User: On ferredoxin:thioredoxin reductase, an enzyme that passes electrons from ferredoxin to thioredoxin, one loop phenylalanine sits at the heart of the site where a nanobody is modelled. I have two sequences, each numbered straight along its chain.
Target, possibly one domain of the enzyme: MAEPSKESLDKMWKYVKGFAEKSGTAMHPNEAVTNAVVLGLAAHVDELGKPLCPCNFYPDKQAEAKLRRWMCACDEMQIYKYCHCLLFVREDGMPITEYLPEDHEGRQCYGLITDPTPEKGRALRHKALPMAPKEGTPPTASDSAPQP
Starting nanobody: QVQLQESGGGLVQAGGSLTLSCAVSGLTALVSGMGWFRQAPGKEREFVAAINLRGGNTYYTDSVKGRFTISRDNAKNTVFLQMNSLKPEDTAVYYCAAALPFIIGSPDDPNSYAYWGQGTQVTVSS

The predicted pose of the binder on its target:
């Protein structure tokens, strides 16, 4: 596979660092993980003109690139502050799963992992509302009130 | 660095079942998806099944749909291929493969995968 251009790589590094800061997350502490994801984003910018998430199989990348849902930072990160690429995580490398519905694959995989900076990234949980008619924080807690 | 180890292959009668396992070790945070490929004697390697490890979406070649199921154990970074209703045409060496973010693409493209296991033999007798 062709390596990403320097221009796209520099652009994605700048974007990723800025988004981690504003969202109150860290880039994955293992540099190999962070590098692999940023390389994938840059390769997709070169190929598609857009930073399609590099952590999924896509049978048709051109069709997927016309949608918003997997453009970094993706709808899942915007709604739930959860990054399945493990790019935007806590400083210990664990993804935040606190805002995921209980049946979400991230909650099943990692369990409940709390947000150490809930005051940052508040607006993120509202940006995906046009794609889904749901208000801000998902109503998972009200659906099963096991122990507040 | 990621290492893959297949297990569970063997000899089975037609109509039987086998479960293949693929253990993923090393820097497993790099692995975005997993696939199974197979190669019969005298044939090219062909795609069997793939799964997004964290999203759970699955993909199958047509000849195995309804008979094979790919799944994962979230806690152990293990991927399984449940093979039911086995036919002599399923006889092959089965390889698991791991996709990384910077090369992942279509699930049926071998170039989407950076790491490959050694293979495990499945033989289906009549």
């Amino acid at each position: 596979m062709a390596e990403p251009s320097k221009e796209s790589l520099d652009k994605m590094w700048k974007y990723v660092k800025g988004f981690a800061e504003k969202s109150g997350t860290a880039m994955h502490p293992n540099e190999a993980v962070t590098n692999a994801v940023v390389l994938g984003l840059a390769a997709h910018v070169d190929e598609l003109g857009k930073p399609l998430c590099p952590c999924n199989f896509y049978p048709d990348k051109q069709a997927e690139a016309k949608l918003r849902r997997w453009m970094c930072a993706c709808d899942e990160m915007q709604i739930y502050k959860y990054c399945h690429c493990l790019l935007f995580v806590r400083e210990d490398g664990m993804p935040i799963t606190e805002y995921l519905p209980e049946d979400h694959e991230g909650r099943q995989c990692y369990g409940l992992i709390t947000d150490p900076t809930p005051e940052k990234g508040r607006a993120l949980r509202h940006k995906a509302l046009p794609m889904a008619p749901k208000e801000g924080t998902p109503p998972t807690a009200s659906d099963s009130a096991p122990q507040p | 660095q990621v290492q893959l180890q297949e297990s569970g292959g063997g000899l089975v009668q037609a109509g039987g079942s086998l479960t293949l396992s693929c253990a993923v070790s090393g820097l497993t945070a790099l692995v975005s998806g997993m696939g199974w490929f197979r190669q019969a004697p005298g044939k090219e390697r062909e795609f069997v099944a793939a799964i997004n490890l964290r999203g759970g979406n699955t993909y199958y070649t047509d000849s195995v749909k309804g008979r094979f199921t790919i799944s994962r154990d979230n806690a152990k970074n293990t991927v399984f291929l449940q093979m039911n209703s086995l036919k002599p045409e399923d006889t092959a060496v089965y390889y698991c493969a791991a996709a990384l973010p910077f090369i992942i693409g279509s699930p049926d493209d071998p170039n989407s995968y950076a790491y490959w296991g050694q293979g495990t033999q499945v033989t289906v007798s009549s």
Which target residue is that, and what surrounds it?

Model: It is F57, in the loop P54-C55-N56-F57-Y58-P59. Beside it lies a helix face with A32, V33, A36 and L39, and further out are H84 and the acidic E105. In the starting model, binder residues A50, N52, Y59, A99, I104, P107 and Y113 all touch F57, while P101 sits among A36, V37, P54 and C55. Structures and gains or losses in binding are all computational estimates; none is a measurement. The starting design is the first reference.

User: Take L30T in CDR1 with N52L in CDR2. Is binding better after these mutations, or not?

Model: Not; it is predicted to be much worse, so the reference stays. There, L30 rests on V33, and N52 touches N56 and F57 and hydrogen-bonds to the F57 backbone. The new complex has no reliable placement, so its contacts can't be read. Perhaps leucine's inability to replace that hydrogen bond matters, but the two mutations can't be separated.

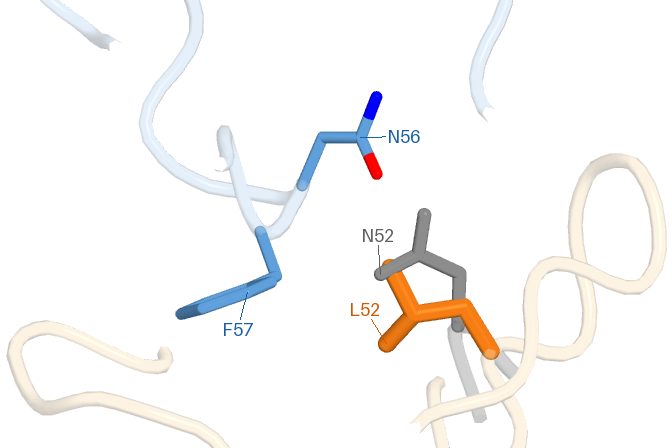
N52L beside target residues N56 and F57, with the old side chain gray, the new one orange and the target blue. In every panel, a dashed line is a polar contact in that particular model; the text follows the consensus of the predictions, so the two can differ.

User: Next, L30G with R54P, in CDR1 and CDR2. Does this design bind the target more tightly than the reference?

Model: No; predicted binding is far weaker, and the reference is unchanged. R54 lies against H84 and hydrogen-bonds with Y110, while L30 covers V33. The model finds no dependable pose for the variant. Glycine has no side chain to cover V33 and proline cannot replace arginine's polar contact, so either loss could contribute.

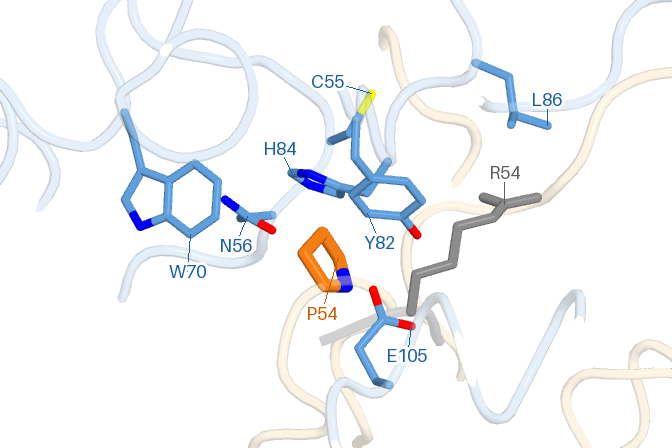
R54P, laid onto the earlier pose, near target residues Y82, H84 and E105.

User: Do S32L in CDR1 and N52M in CDR2 leave the binding affinity intact?

Model: No, affinity is predicted to drop sharply, and the reference holds. L32 still touches C55, as S32 does, and M52 still touches N56 and F57. What goes is N52's hydrogen bond to the F57 backbone, along with A50's contact with F57 and I104's with P54. Methionine's side chain can't supply that hydrogen bond, which may be part of the cost.

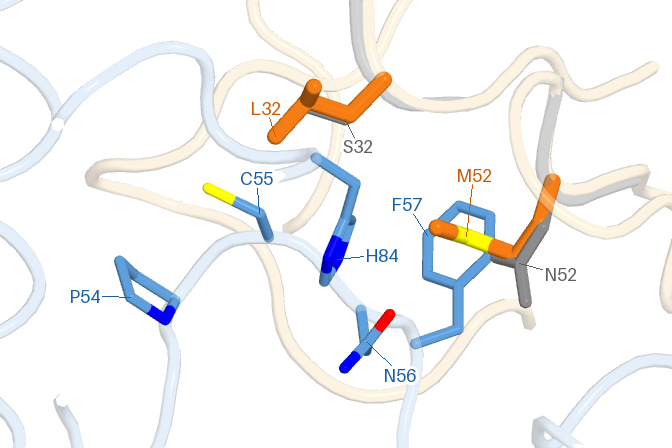
S32L and N52M near target residues C55, N56 and F57, with the old binder laid onto the new pose.

User: Now three together: R54L and Y59M in CDR2, N111Y in CDR3. Is this a weaker or stronger partner for the target?

Model: Much weaker, by prediction, so nothing carries forward. In the reference, R54 meets H84 and Y110, Y59 lies on F57 and P59, and N111 has no steady contact. No trustworthy pose emerges to show what replaces them. One possible factor is that leucine and methionine are less suited than arginine and tyrosine to polar or aromatic contacts here.

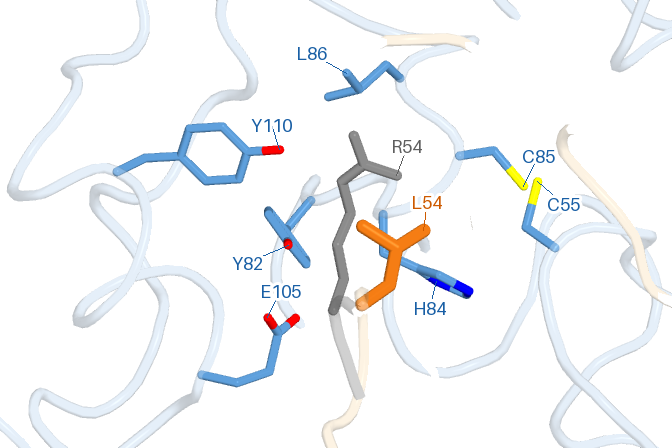
R54L, laid onto the earlier pose, near target residues H84, E105 and Y110.

User: Explain how A29L, L30G and R54P together change binding.

Model: They erode it badly, according to the predictions, and the reference remains. A29 only grazes H28, V33 and L86, whereas L30 and R54 make fuller contacts with V33 and with H84 and Y110. The variant's placement is too uncertain to read. Adding A29L to the earlier L30G and R54P pair brings no predicted rescue; losing the side chain at 30 may again be part of the problem.

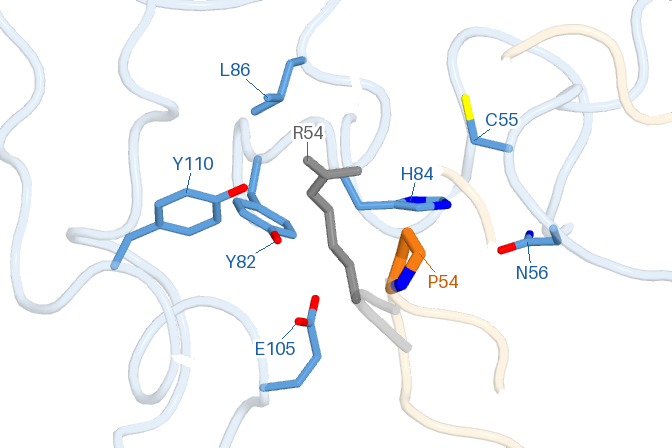
R54P, laid onto the earlier pose, near target residues H84, E105 and Y110.

User: Can I order G33N in CDR1 with N52M in CDR2 without worrying about losing binding?

Model: No, a large loss is predicted, and the reference is kept. G33 merely brushes F57; N52 both touches that residue and hydrogen-bonds to its backbone. The new pose is unreliable. N52M appears again with a different partner, so the missing hydrogen bond is a reasonable suspect, though G33N also adds bulk close to F57.

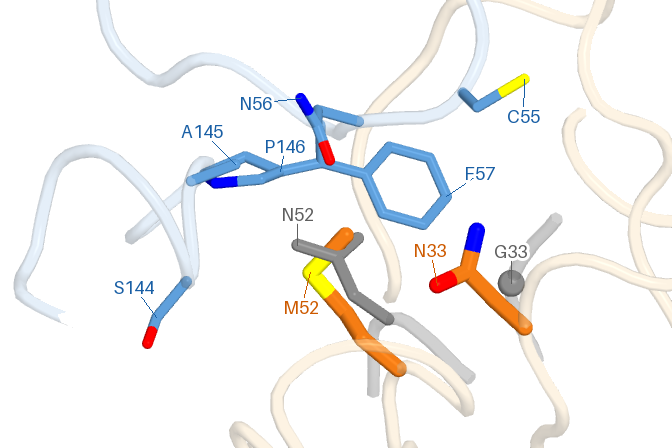
G33N and N52M near target residues C55, N56 and F57.

User: Consider S32Y in CDR1 and I104T in CDR3. Is binding better after them, or not?

Model: Better, by prediction, and this design becomes the reference. S32 touches only C55, but Y32 spans C55, N56 and F57. I104 gives up N56 and F57; T104 keeps P54 and gains contact with H44 plus hydrogen bonds to H44 and K61. N52 now bonds to N56 and loses its F57 contacts, and Y59 leaves P59. A larger aromatic side chain at 32 and a polar one at 104 plausibly suit these neighbors, but the two come as a pair.

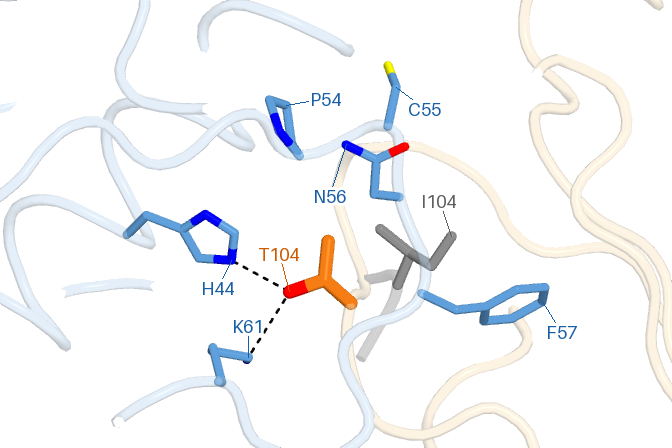
I104T near target residues H44, P54 and K61.

User: From that reference, take Y32L, R54N and Y59M. Does this design bind more tightly?

Model: No, the prediction is much weaker binding, and the reference stands. Y32 covers C55, N56 and F57; R54 touches H84 and L86 and hydrogen-bonds to the H84 backbone; Y59 lies on F57. With no settled pose, their replacements' contacts are unknown. Two aromatic rings disappear near F57, a likely though unisolated penalty.

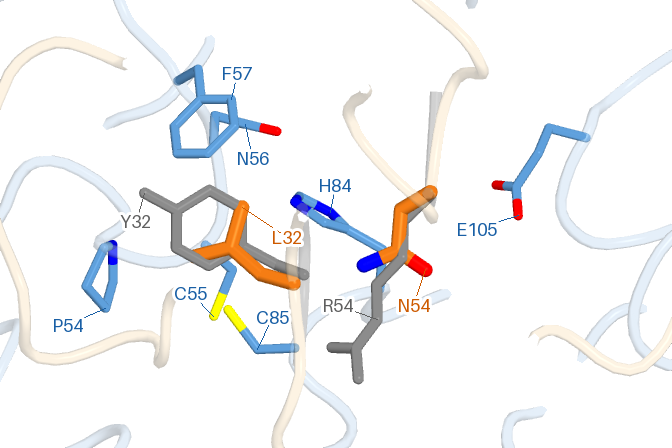
Y32L and R54N near target residues C55, F57 and H84.

User: Do Y32K, G55I in CDR2 and S106D in CDR3 leave affinity intact?

Model: No, affinity is expected to fall, so the reference is retained. K32 hydrogen-bonds to the P54 backbone and keeps C55 and F57, but loses N56. I55 gains W70. D106 only grazes F57 and Y58, without S106's backbone-to-backbone bond to Y58. Elsewhere, A50 leaves F57, N74 leaves C109 and T104 loses its bond to H44, while Y59 gains one to the F57 backbone and F102 reaches L39. Lysine lacks tyrosine's aromatic ring, which may count against it.

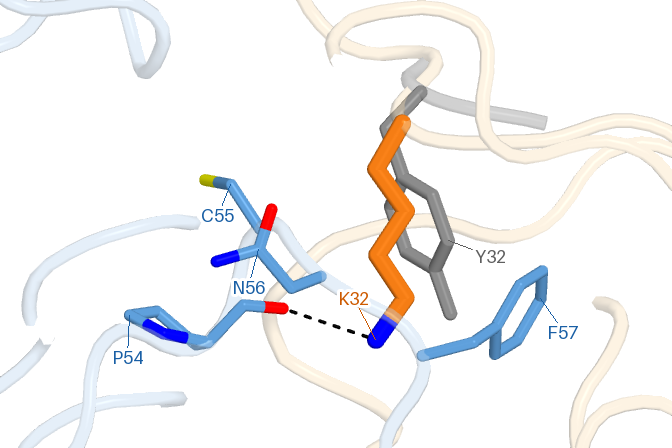
Y32K near target residues P54, C55, N56 and F57.

User: Is the L30Y and N52I design a weaker or stronger partner?

Model: Far weaker, it is predicted, and the reference does not change. Y30 moves from V33 to A32 and A36. I52 touches F57 but loses N52's hydrogen bond to N56, and P107 comes away from P59. Isoleucine's nonpolar side chain cannot make that bond, a plausible contributor alongside the change at 30.

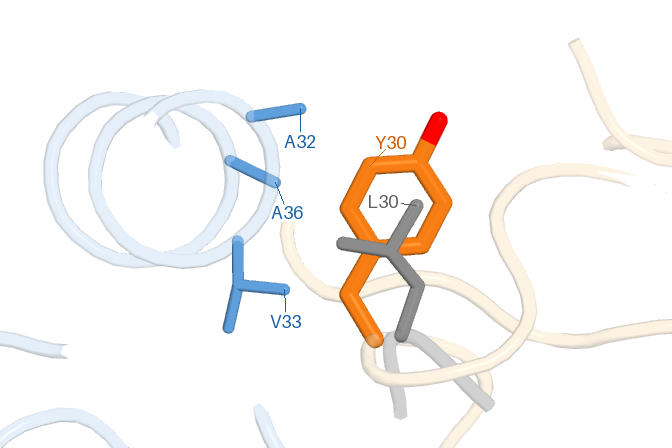
L30Y near target residues A32, V33 and A36.

User: In CDR3, how do P101L and T104N change binding?

Model: They weaken it greatly in the predictions; the reference stays put. L101 keeps A36, P54 and C55 but loses V37. N104 keeps H44 and P54, loses K61, and adds Y58 contact and hydrogen bonds to the P54 and N56 backbones. F102 also gains L39. With so many contacts kept or added, the interface doesn't explain the result.

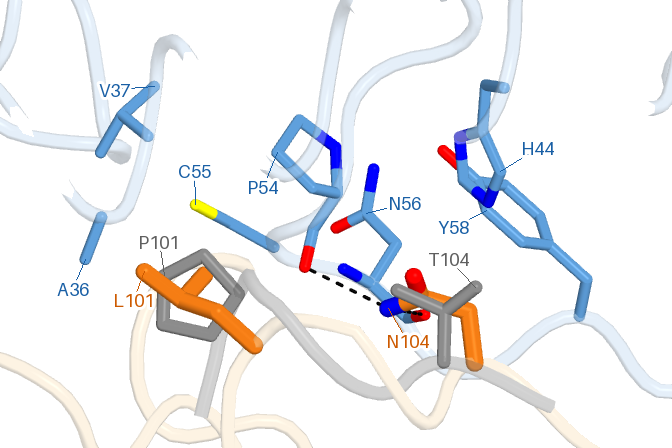
P101L and T104N near target residues V37, H44, P54 and N56.

User: Can I order N52F with P101D and expect binding to hold?

Model: No, binding likely drops a great deal, so the reference is untouched. N52 bonds to N56, and P101 nestles among A36, V37, P54 and C55. The variant has no convincing pose. A charged aspartate is probably a poor match for P101's largely nonpolar surroundings, but N52F may also contribute.

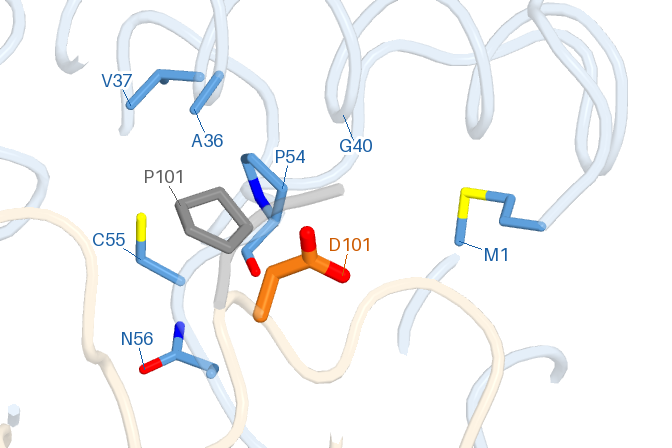
P101D, laid onto the earlier pose, near target residues A36, V37, P54 and C55.

User: Try L30I in CDR1 with L100V and S106G in CDR3. Is binding better, or not?

Model: Better, the predictions say, and all three mutations enter the reference. I30 keeps V33 and adds A36. Position 100 has no steady contact before or after. G106 loses S106's backbone-to-backbone bond to Y58 and only brushes F57, Y58 and P59. Isoleucine stays nonpolar against a nonpolar helix face, which may help, but no design isolates it.

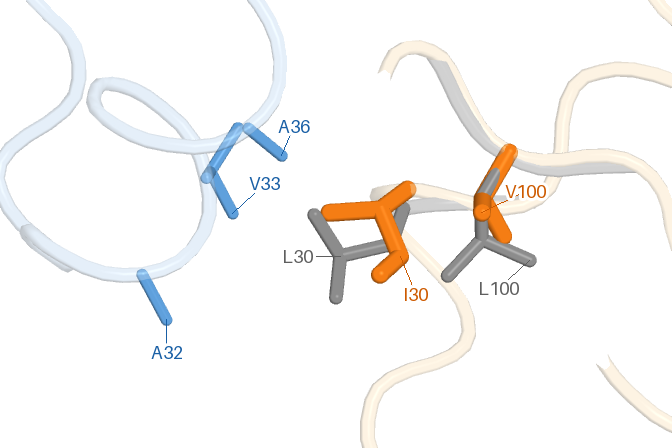
L30I and L100V near target residues A32, V33 and A36.

User: With I30 now in place, does the A29L and N52S design bind more tightly?

Model: No, binding is predicted to be weaker, and the reference is kept. L29 gains A32 and A36, where A29 only grazed V33 and L86. But S52 merely brushes F57 and loses the bond to N56. I30 trades A36 for L86, and F102 also leaves A36. Serine is polar but smaller than asparagine, so shorter reach may be the issue.

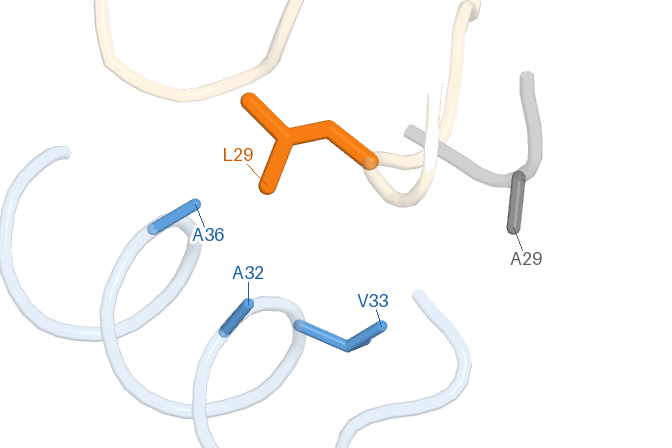
A29L near target residues A32, V33 and A36, with the old binder laid onto the new pose.

User: Do N52M, N57S in CDR2 and T104F leave affinity intact?

Model: No, a steep drop is predicted; the reference survives. M52 touches N56 and F57 without N52's hydrogen bond. N57 only grazed P146, and S57 has no steady contact. F104 spreads over M1, G40, A43, H44 and P54 but loses T104's bonds to H44 and K61. G105 also loses its backbone pairing with Y58, and P107 leaves P59. Phenylalanine's side chain cannot hydrogen-bond, so its wider contact may not compensate.

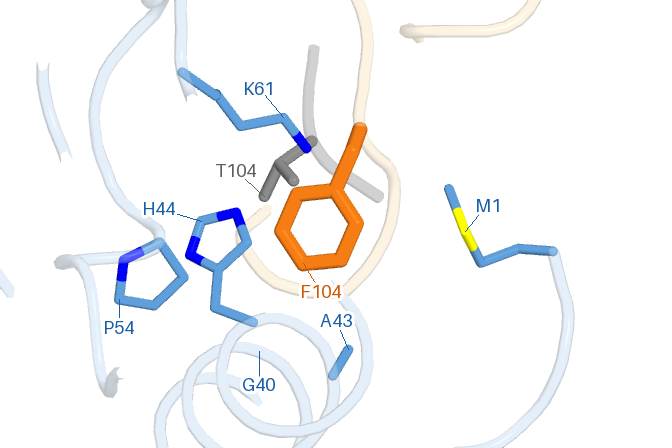
T104F near target residues M1, G40, H44, P54 and K61.

User: Is the A50H and N52R design weaker or stronger?

Model: Much weaker, as modelled, so the reference remains. H50 only skims F57, which A50 touches properly. R52 does keep a hydrogen bond to N56, but the whole pose shifts: T104 loses its H44 bond and P54 contact, and G105 loses its backbone bond to Y58. Both new side chains are larger, which may disturb the fit.

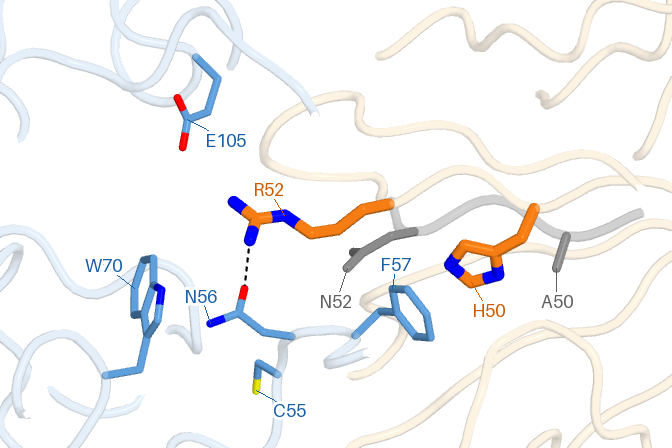
A50H and N52R near target residues N56, F57 and E105.

User: And R54E in CDR2 with F102S in CDR3: how do they change binding?

Model: They boost it, by prediction, and this design becomes the reference. R54 touches H84 and bonds to its backbone; E54 keeps H84 and adds contact and a hydrogen bond with Y82, despite lying near the like-charged E105. F102 touches M1 and A36; S102 touches A36 and L39 and pairs backbone to backbone with A36. N52 regains F57, including the backbone bond, though I30 loses A36 and T104 loses its H44 bond and P54 contact. The new polar contact with Y82 may outweigh the nearby charge, but the pair shares any credit.

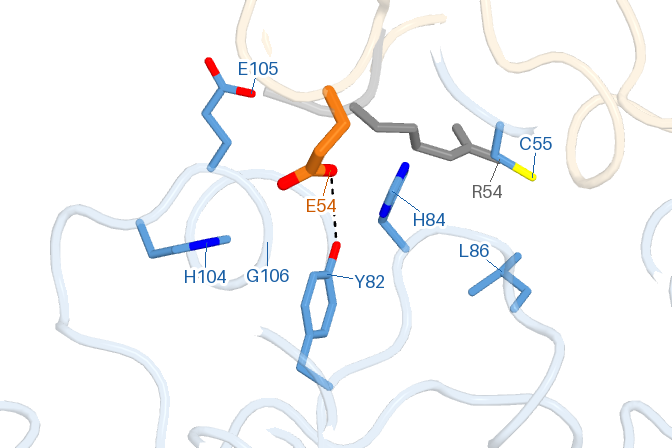
R54E near target residues Y82, H84 and E105.

User: So which design is best overall, and what does it contain?

Model: This last one, predicted to be far better than the start. It carries L30I, S32Y, R54E, L100V, F102S, I104T and S106G.
Final nanobody: QVQLQESGGGLVQAGGSLTLSCAVSGLTAIVYGMGWFRQAPGKEREFVAAINLEGGNTYYTDSVKGRFTISRDNAKNTVFLQMNSLKPEDTAVYYCAAAVPSITGGPDDPNSYAYWGQGTQVTVSS

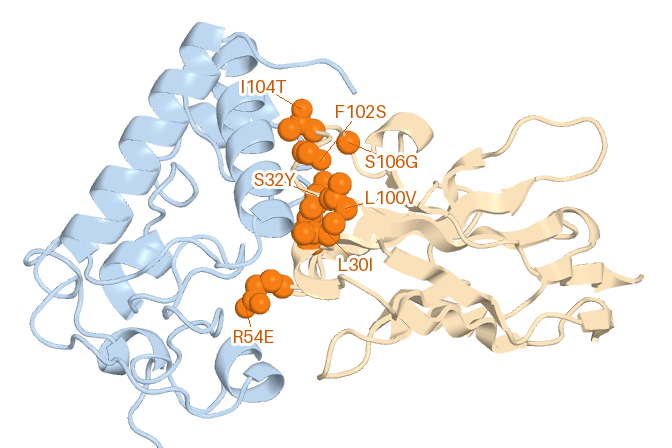
The whole final complex, with the target pale blue, the binder pale orange and the changed side chains as orange spheres.

User: What does this target want from a binder, then?

Model: The predictions favor covering F57 and its loop while fitting the nearby helix. At 32, tyrosine is favored: serine gives way to it, and designs with leucine or lysine lose. At 52, keep asparagine, which touches N56 and F57 and bonds to the F57 backbone. Designs with leucine, methionine, isoleucine, phenylalanine, serine or arginine there all lose, though always alongside other mutations. Keep Y59 too; both designs with methionine there fail.

At 101, proline suits the pocket of A36, V37, P54 and C55; avoid aspartate, and leucine is no safer. At 30, a nonpolar isoleucine against V33 looks best, while designs with threonine, glycine or tyrosine lose. At 104, threonine is favored over isoleucine, asparagine or phenylalanine, although its hydrogen bonds are absent from the final model, so they can't be the whole reason.

Near Y82 and H84, glutamate at 54 appears in the best design, while leucine, proline and asparagine appear in losing ones. R72 supplies the positive charge that pairs with E105. S102 comes with a backbone link to A36, but its share of the gain is unresolved. Above all, avoid trading a polar contact for mere bulk: several designs here gain contacts and are still predicted to bind worse.